User: What is the starting design, and how does it sit on its target?

Advisor: It is a 74-residue minibinder with no reliably predicted pose on its target, a GreA/GreB family elongation factor from Geobacter. All structures and effects here come from comparing computed predictions, not from measurement.

Target: MKEPVNGAKHIYITEYDLIRLRDLLVVAREYLSEKGEYLDELDNELEQASIVGPEEIPSDVVTMNSTVVLKALMGEQEFIYSLVFPAEAGVEQNKVSIISPMGTSMIGCRVGDIIEWQDVAGLRRLQIIKVIYQPEAAGDYHL

Starting binder: SNLSEKELNYIIAELLKRLAKDPNDKEARKELIKYLDELVKKNPKAKKFFDKVKKAKTKEEYKKYAGFFGSFQQ

The two are predicted to dock like this:
């Protein structure tokens, strides 16, 4: 089982997602100021990302608009979340915004990876156990 | 007595959701500008961004900004 990555991880990304995420991050970092330190790692990951066509992304990679099953490290609790742009986010629909601390920890991770983020209740960790929908694998390139 | 940055973010996100449903909601828009002005006082570095939000007029813009401010509630 992989240990959480403390630094920037290497990710695959489509050019379409990269452009949209970079534009979003400019605004998010200006707004968050010093509270946006967790976005520094996402910025770094995007700068070092392997830019590939959508057919070249492995199907177990969490991309924008992917739906994943996550598991608590202790116990049997499972969660299903979609990773989305902010306009589509909502707790009631299990849609996690990419610029939230949880969302930034998810992008580019693969099945088996442990995501780690800080929320109001403290440090959280979940393991990705399945990507049940990835737009690129489904041919949904407009997402 | 003064609202925190976090409370202002929540209120602004809710006002933007109202405006996304009805861009002609004059009460919501007046409140939005008021609370954005308060947020500038707490985070002057982001004044440029807040000025952009004040200029929003369309459902699409309001929805985008509602999502943005709402992203920090998780």
């Amino acid at each position: 089982m992989k240990e959480p990555v403390n630094g920037a991880k290497h990710i695959y990304i489509t050019e379409y997602d990269l452009i949209r995420l970079r534009d979003l991050l400019v605004v998010a970092r200006e707004y968050l100021s010093e509270k946006g330190e967790y976005l520094d790692e996402l910025d770094n990951e995007l700068e070092q990302a392997s830019i590939v066509g959508p057919e070249e992304i492995p199907s177990d990679v969490v991309t924008m608009n992917s739906t994943v099953v996550l598991k608590a490290l202790m116990g049997e609790q499972e969660f299903i979340y979609s990773l989305v742009f902010p306009a589509e986010a909502g707790v009631e629909q299990n849609k996690v915004s990419i610029i939230s601390p949880m969302g930034t920890s998810m992008i580019g991770c693969r099945v088996g990876d442990i995501i780690e983020w800080q929320d109001v209740a403290g440090l959280r960790r979940l393991q990705i156990i399945k990507v049940i929908y990835q737009p690129e694998a489904a041919g949904d390139y407009h997402l | 007595s003064n609202l925190s940055e976090k409370e202002l973010n929540y209120i602004i996100a809710e006002l933007l959701k109202r405006l996304a449903k009805d861009p002609n909601d004059k009460e919501a828009r007046k409140e939005l500008i008021k609370y954005l002005d308060e947020l500038v006082k707490k985070n002057p570095k982001a004044k440029k961004f807040f000025d952009k939000v004040k200029k929003a007029k369309t459902k699409e813009e309001y929805k985008k900004y509602a999502g943005f401010f709402g992203s920090f509630q998780q």

Each mutant is compared with the parent, the best design so far.

User: What does F69I/F72L do to the binder?

Advisor: It is predicted to be neutral, so the parent stays. In helix 4, L72 rests on target Y31, L32 and I99, and I69 grazes Y31, but the parent offers no dependable pose for comparison.

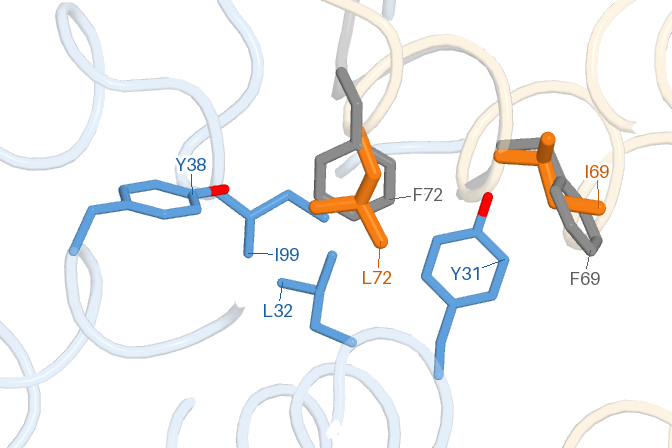
F69I/F72L near target Y31, L32, Y38 and I99, with old side chains gray, new ones orange and target residues blue. Each close-up shows one of several predicted models, with close polar atoms joined by dashes; a bond that most other predictions lack is treated as absent in the text.

User: And Q74M, at the C-terminus?

Advisor: Computed binding is essentially unchanged. Neither glutamine nor methionine yields a settled pose, and the substitution is dropped.

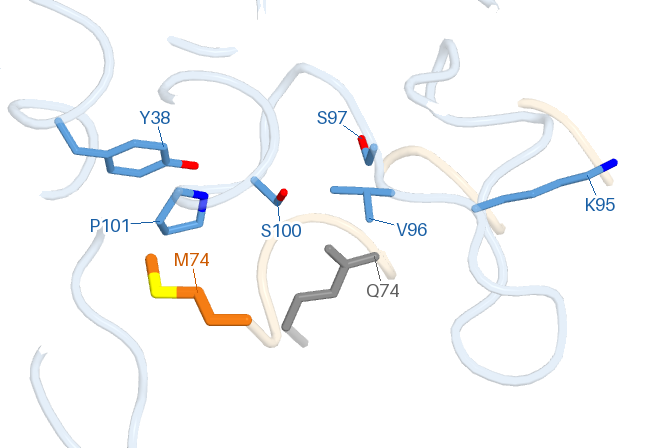
Q74M near target K95, V96, S97 and S100.

User: What about K17E/F50L/K64Q?

Advisor: This mutant outperforms the parent in silico and replaces it. A pose emerges: Q64 in helix 4 lies against target A87, while E17 in helix 1 brushes G90 and L50 in helix 3 brushes Y31. Removing two lysines might suit the surface near the target's acidic E88, but no substitution can be credited alone.

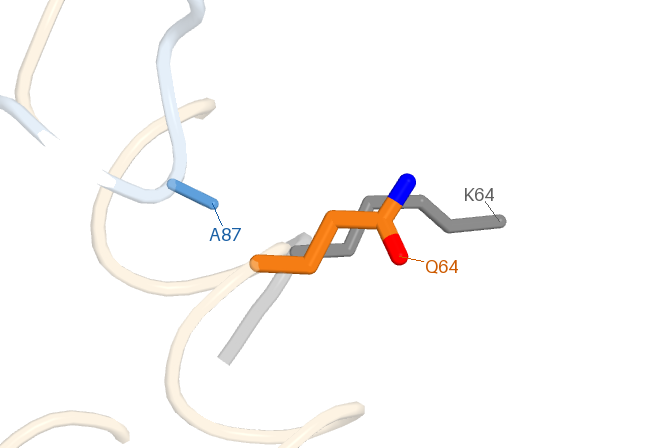
K64Q beside target A87.

User: How does N43F/F68P fare?

Advisor: Computed binding goes down sharply, and the pose becomes uncertain. The parent's loop residue N43 hydrogen-bonds to the backbone of target Y31, and F68 packs against V27, A28, Y31 and I99. Phenylalanine cannot make that bond, and proline probably distorts helix 4 as well as removing the ring.

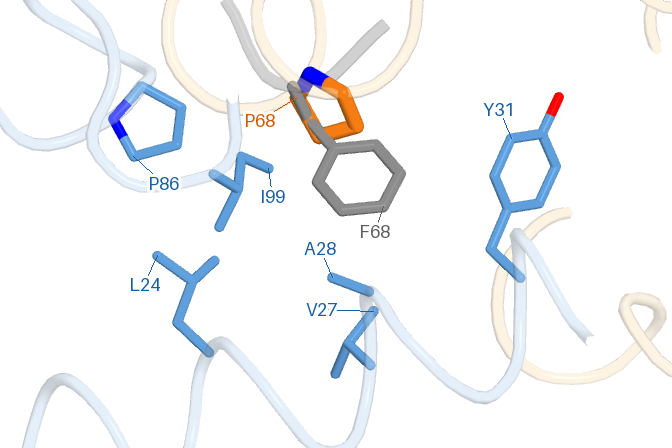
F68P laid onto the parent's pose, near target V27, A28, Y31 and I99.

User: What happens with F72I?

Advisor: It underperforms in silico. F72 spans target Y31, L32 and I99, whereas the shorter, branched isoleucine misses I99. Binder L50 gains packing on Y31, but K45 loses its hydrogen bond to target S33. Reach across this hydrophobic patch seems to matter.

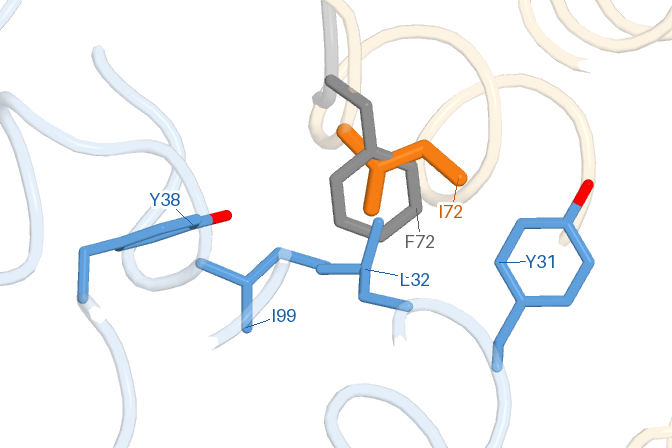
F72I near target Y31, L32, Y38 and I99.

User: And N43V/Q74M?

Advisor: The pair is predicted to be neutral and is not kept. V43 gives up the backbone bond to target Y31, position 74 trades a glancing contact with P101 for one with S100, and binder K45 releases S33. The N43 bond therefore looks dispensable.

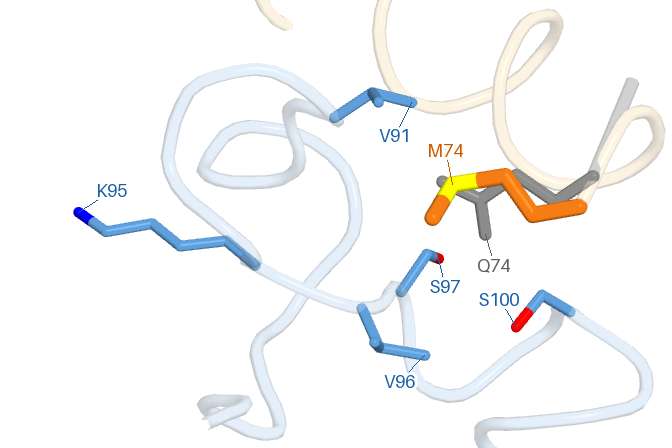
Q74M near target K95, V96, S97 and S100.

User: What does F68E do?

Advisor: It is predicted to be strongly deleterious, leaving no reliable pose. A carboxylate replaces the ring that covers target V27, A28, Y31 and I99, and burying charge on that nonpolar surface is probably costly.

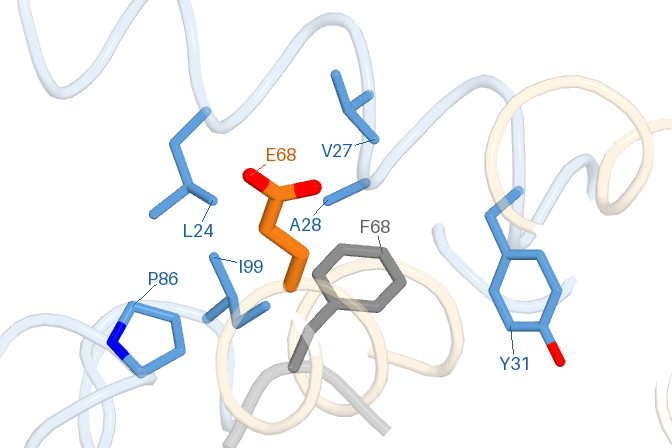
F68E laid onto the parent's pose, near target V27, A28, Y31 and I99.

User: What about K6Y, in helix 1?

Advisor: Computed binding goes up, making this the new parent. The lysine has no consistent partner, while tyrosine just reaches target V120, perhaps adding nonpolar contact. That only partly explains the gain, since binder K45 loses its bond to S33 and K63 its salt bridge to E88.

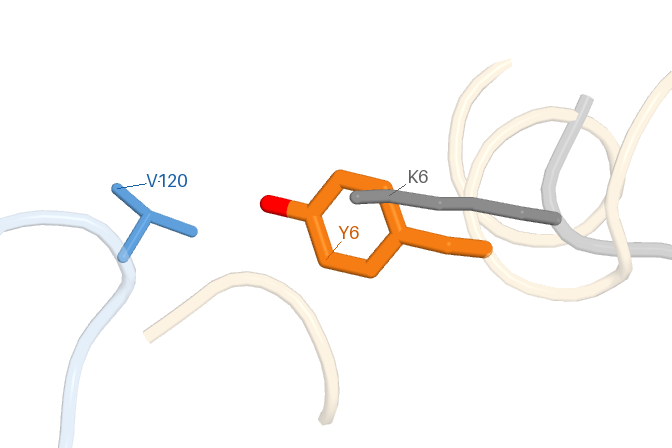
K6Y beside target V120.

User: And E17Q?

Advisor: It makes no appreciable difference in silico, so E17 stays. A faint contact shifts from target V91 to G90, suggesting that the negative charge matters little at this edge.

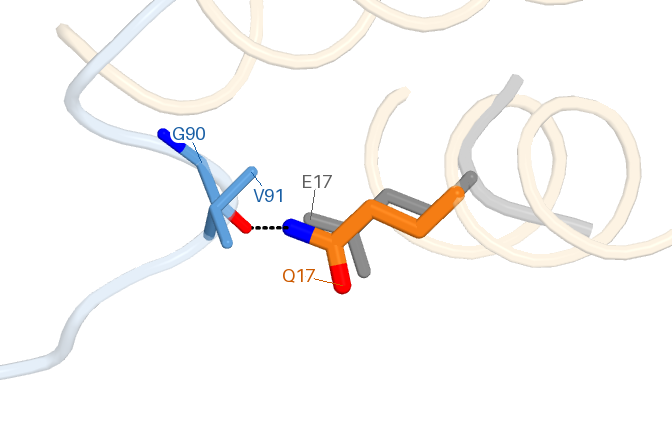
E17Q near target G90 and V91.

User: How does F49M/K63L/Q74F compare?

Advisor: It underperforms the parent in silico. In helix 3, F49 packs against target V27, whereas M49 only skims Y31. L63 keeps a light touch on A87 but none on E88. F74 leans on P101, giving up glutamine's packing on S100 and its hydrogen bonds to the backbone of strand residues K95 and S97. Any of these could contribute.

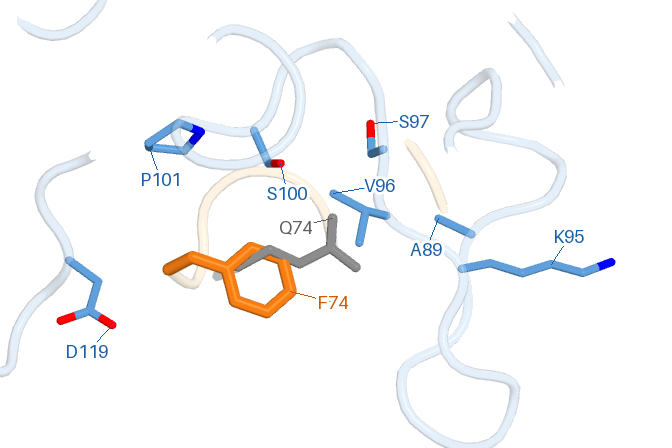
Q74F near target K95, S97, S100 and P101.

User: What about Y10K/A46N?

Advisor: The pair is predicted to be beneficial and is carried forward. Position 10 has no lasting target contact either way. Loop residue N46 keeps alanine's packing on target Y31 and adds a hydrogen bond to its backbone, while binder N43 and L39 lose their hold on Y31. The K45 bond to S33 and K63 salt bridge to E88 return. The new amide is a plausible cause, though it is not tested alone.

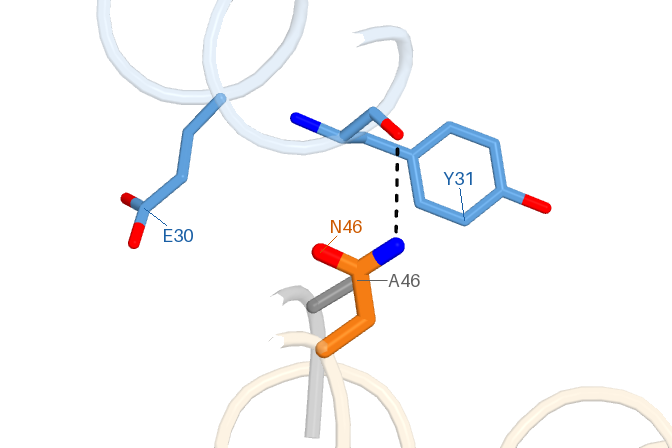
A46N beside target E30 and Y31.

User: What does F68Y do?

Advisor: Computed binding falls steeply. Tyrosine keeps target V27, A28 and I99 and reaches L24, but loses Y31. Binder N46 stops packing on Y31, Q74 leaves S100, and K45 swaps S33 for E34, while E17 gains contacts with G90 and V91. The hydroxyl may fit the nonpolar site poorly and shift the binder.

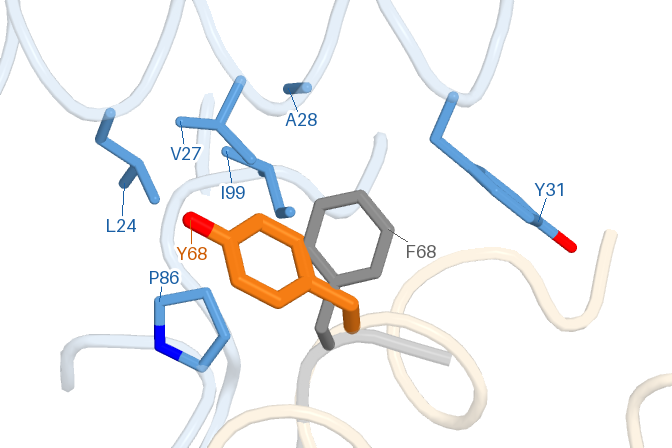
F68Y near target L24, V27, A28, Y31 and I99.

User: And K52E, in helix 3?

Advisor: It outperforms in silico and becomes the parent. Neither side chain touches the target consistently, and binder K45 loses its bond to S33, so the contacts do not explain the gain. The charge reversal might help the lysine-rich helix.

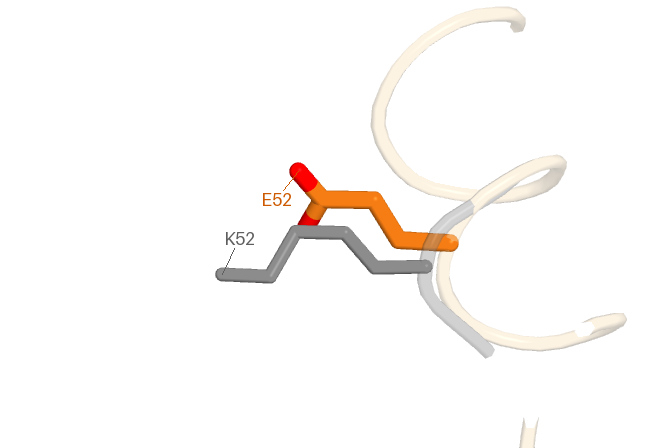
K52E, with no target residue close enough to draw.

User: What happens with E5M/F49L/F72W?

Advisor: The prediction is strongly deleterious. M5 in helix 1 packs on target Y31 but forfeits glutamate's salt bridge with K35. L49 still meets V27 and Y31, and W72 still meets Y31, L32 and I99. The lost charge pair or the altered side-chain shapes could be responsible.

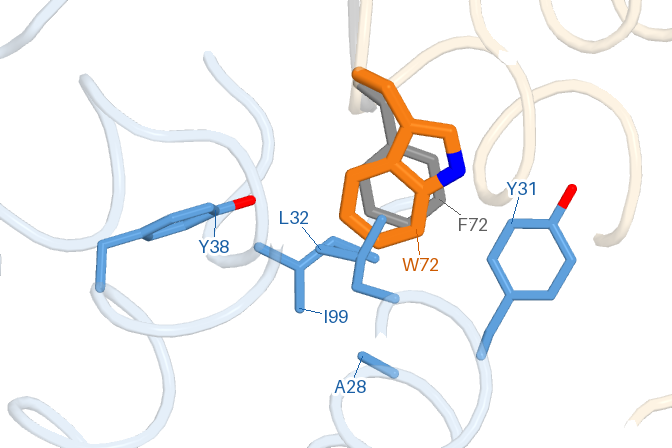
F72W near target Y31, L32 and I99.

User: And F49V/F68V?

Advisor: This mutant badly underperforms in silico, with no trustworthy pose. Both parent rings press on target V27 and Y31, and F68 also covers A28 and I99. Valines are hydrophobic but probably too small to fill that space, and less suited to helices.

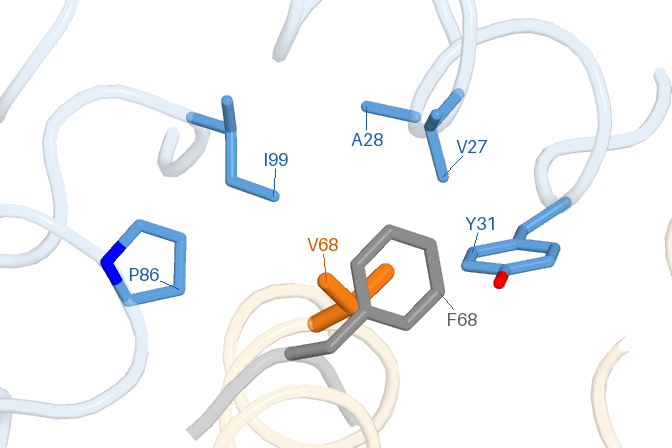
F68V laid onto the parent's pose, near target V27, A28, Y31 and I99.

User: What about N9R/N46S/K63I?

Advisor: Computed binding drops a long way. R9 in helix 1 packs on target Y31 without asparagine's hydrogen bond, S46 loses the bond to Y31's backbone, and I63 cannot pair with E88. Binder N43 regains its Y31 bond, but E5, Y6 and Q74 lose contacts with K35, V120 and K95, respectively. The polar network appears to unravel, with no single cause isolated.

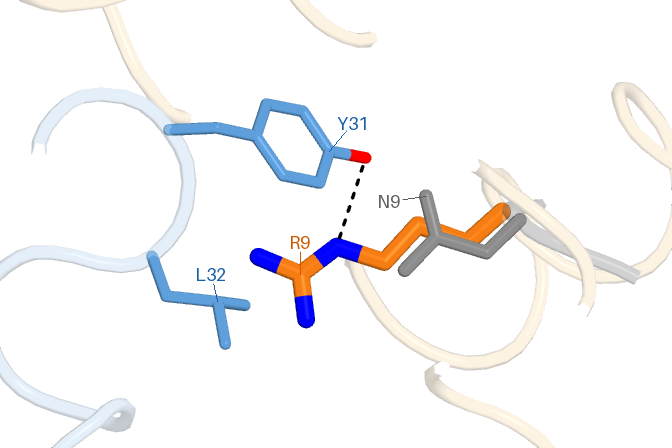
N9R beside target Y31 and L32.

User: How does K45L fare?

Advisor: It is predicted to be deleterious. This loop lysine lightly touches target E30, Y31 and S33, whereas leucine finds no regular partner. A flexible positive side chain may suit the neighborhood of acidic E30.

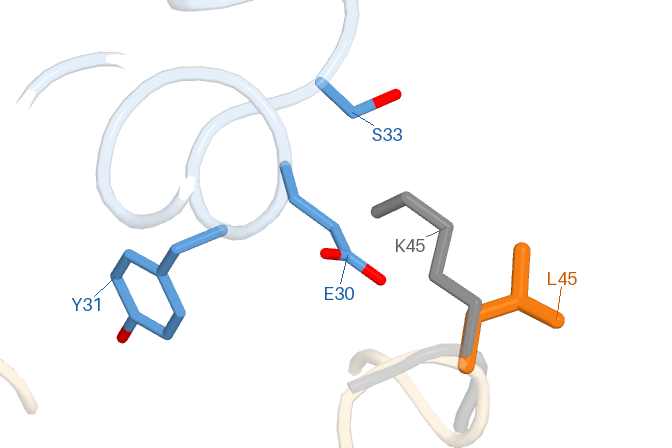
K45L near target E30, Y31 and S33.

User: And N9G/F69E?

Advisor: It falls far below the parent in silico, and the pose changes. N9 and F69 both hold target Y31 in the parent. Now G9 grazes V120 and A121, while E69 packs on F79 and makes a backbone hydrogen bond to Y81. Losing both supports for Y31 plausibly dislodges the binder.

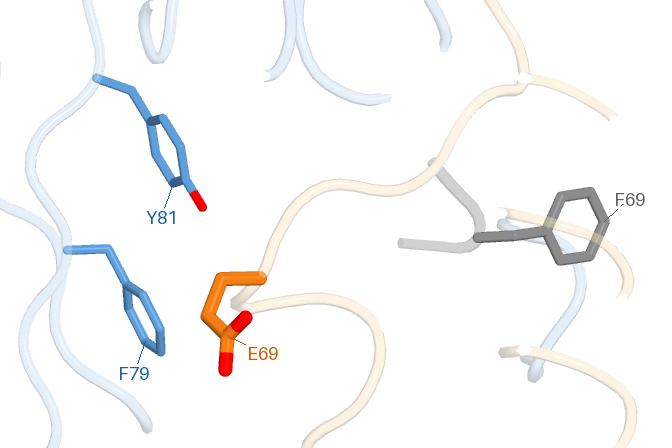
F69E near target F79 and Y81, with the old binder laid onto the new pose.

User: What does F68H do?

Advisor: Computed binding goes down heavily, and no dependable pose remains. Histidine is aromatic but smaller and more polar, so it probably cannot replace phenylalanine against target V27, A28, Y31 and I99.

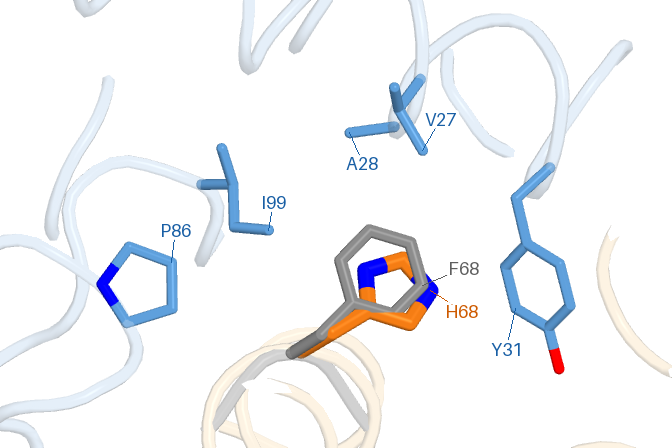
F68H laid onto the parent's pose, near target V27, A28, Y31 and I99.

User: Which design is best overall?

Advisor: The one carrying K6Y/Y10K/K17E/A46N/F50L/K52E/K64Q. It far outperforms the start in silico, and its interface is confidently predicted.

Final binder: SNLSEYELNKIIAELLERLAKDPNDKEARKELIKYLDELVKKNPKNKKFLDEVKKAKTKEEYKQYAGFFGSFQQ

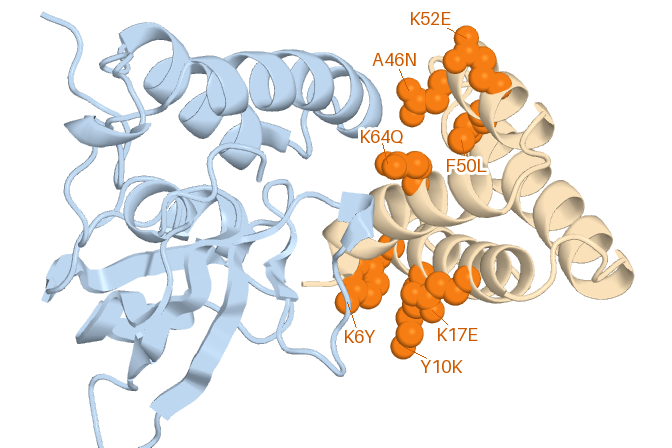
The final complex, target pale blue and binder pale orange, with side chains that differ from the start as orange spheres.

User: What does this target want from a binder?

Advisor: The predictions favor a hydrophobic core around the target's helical V27, A28, Y31 and L32, together with loop residue I99. Binder F49, F68, F69 and F72 supply it, with L39 also against Y31. Phenylalanine at 68 has the clearest support, since glutamate, histidine and even tyrosine each sharply lower computed binding. At 72, its ring is preferred to isoleucine.

Around that core, the models favor asparagines at binder positions 9 and 46 bonding to target Y31, with E5 and K63 pairing with target K35 and E88, although these are only varied in combinations. S71 and Q74 hydrogen-bond to the target strand around S97, and Y6 packs on V120. Lysine is preferred to leucine at 45, and glutamate to lysine at 52, away from the interface.

The predictions argue against shrinking the core rings, adding charge or polarity at 68, and replacing the rim's polar partners wholesale with hydrophobic side chains.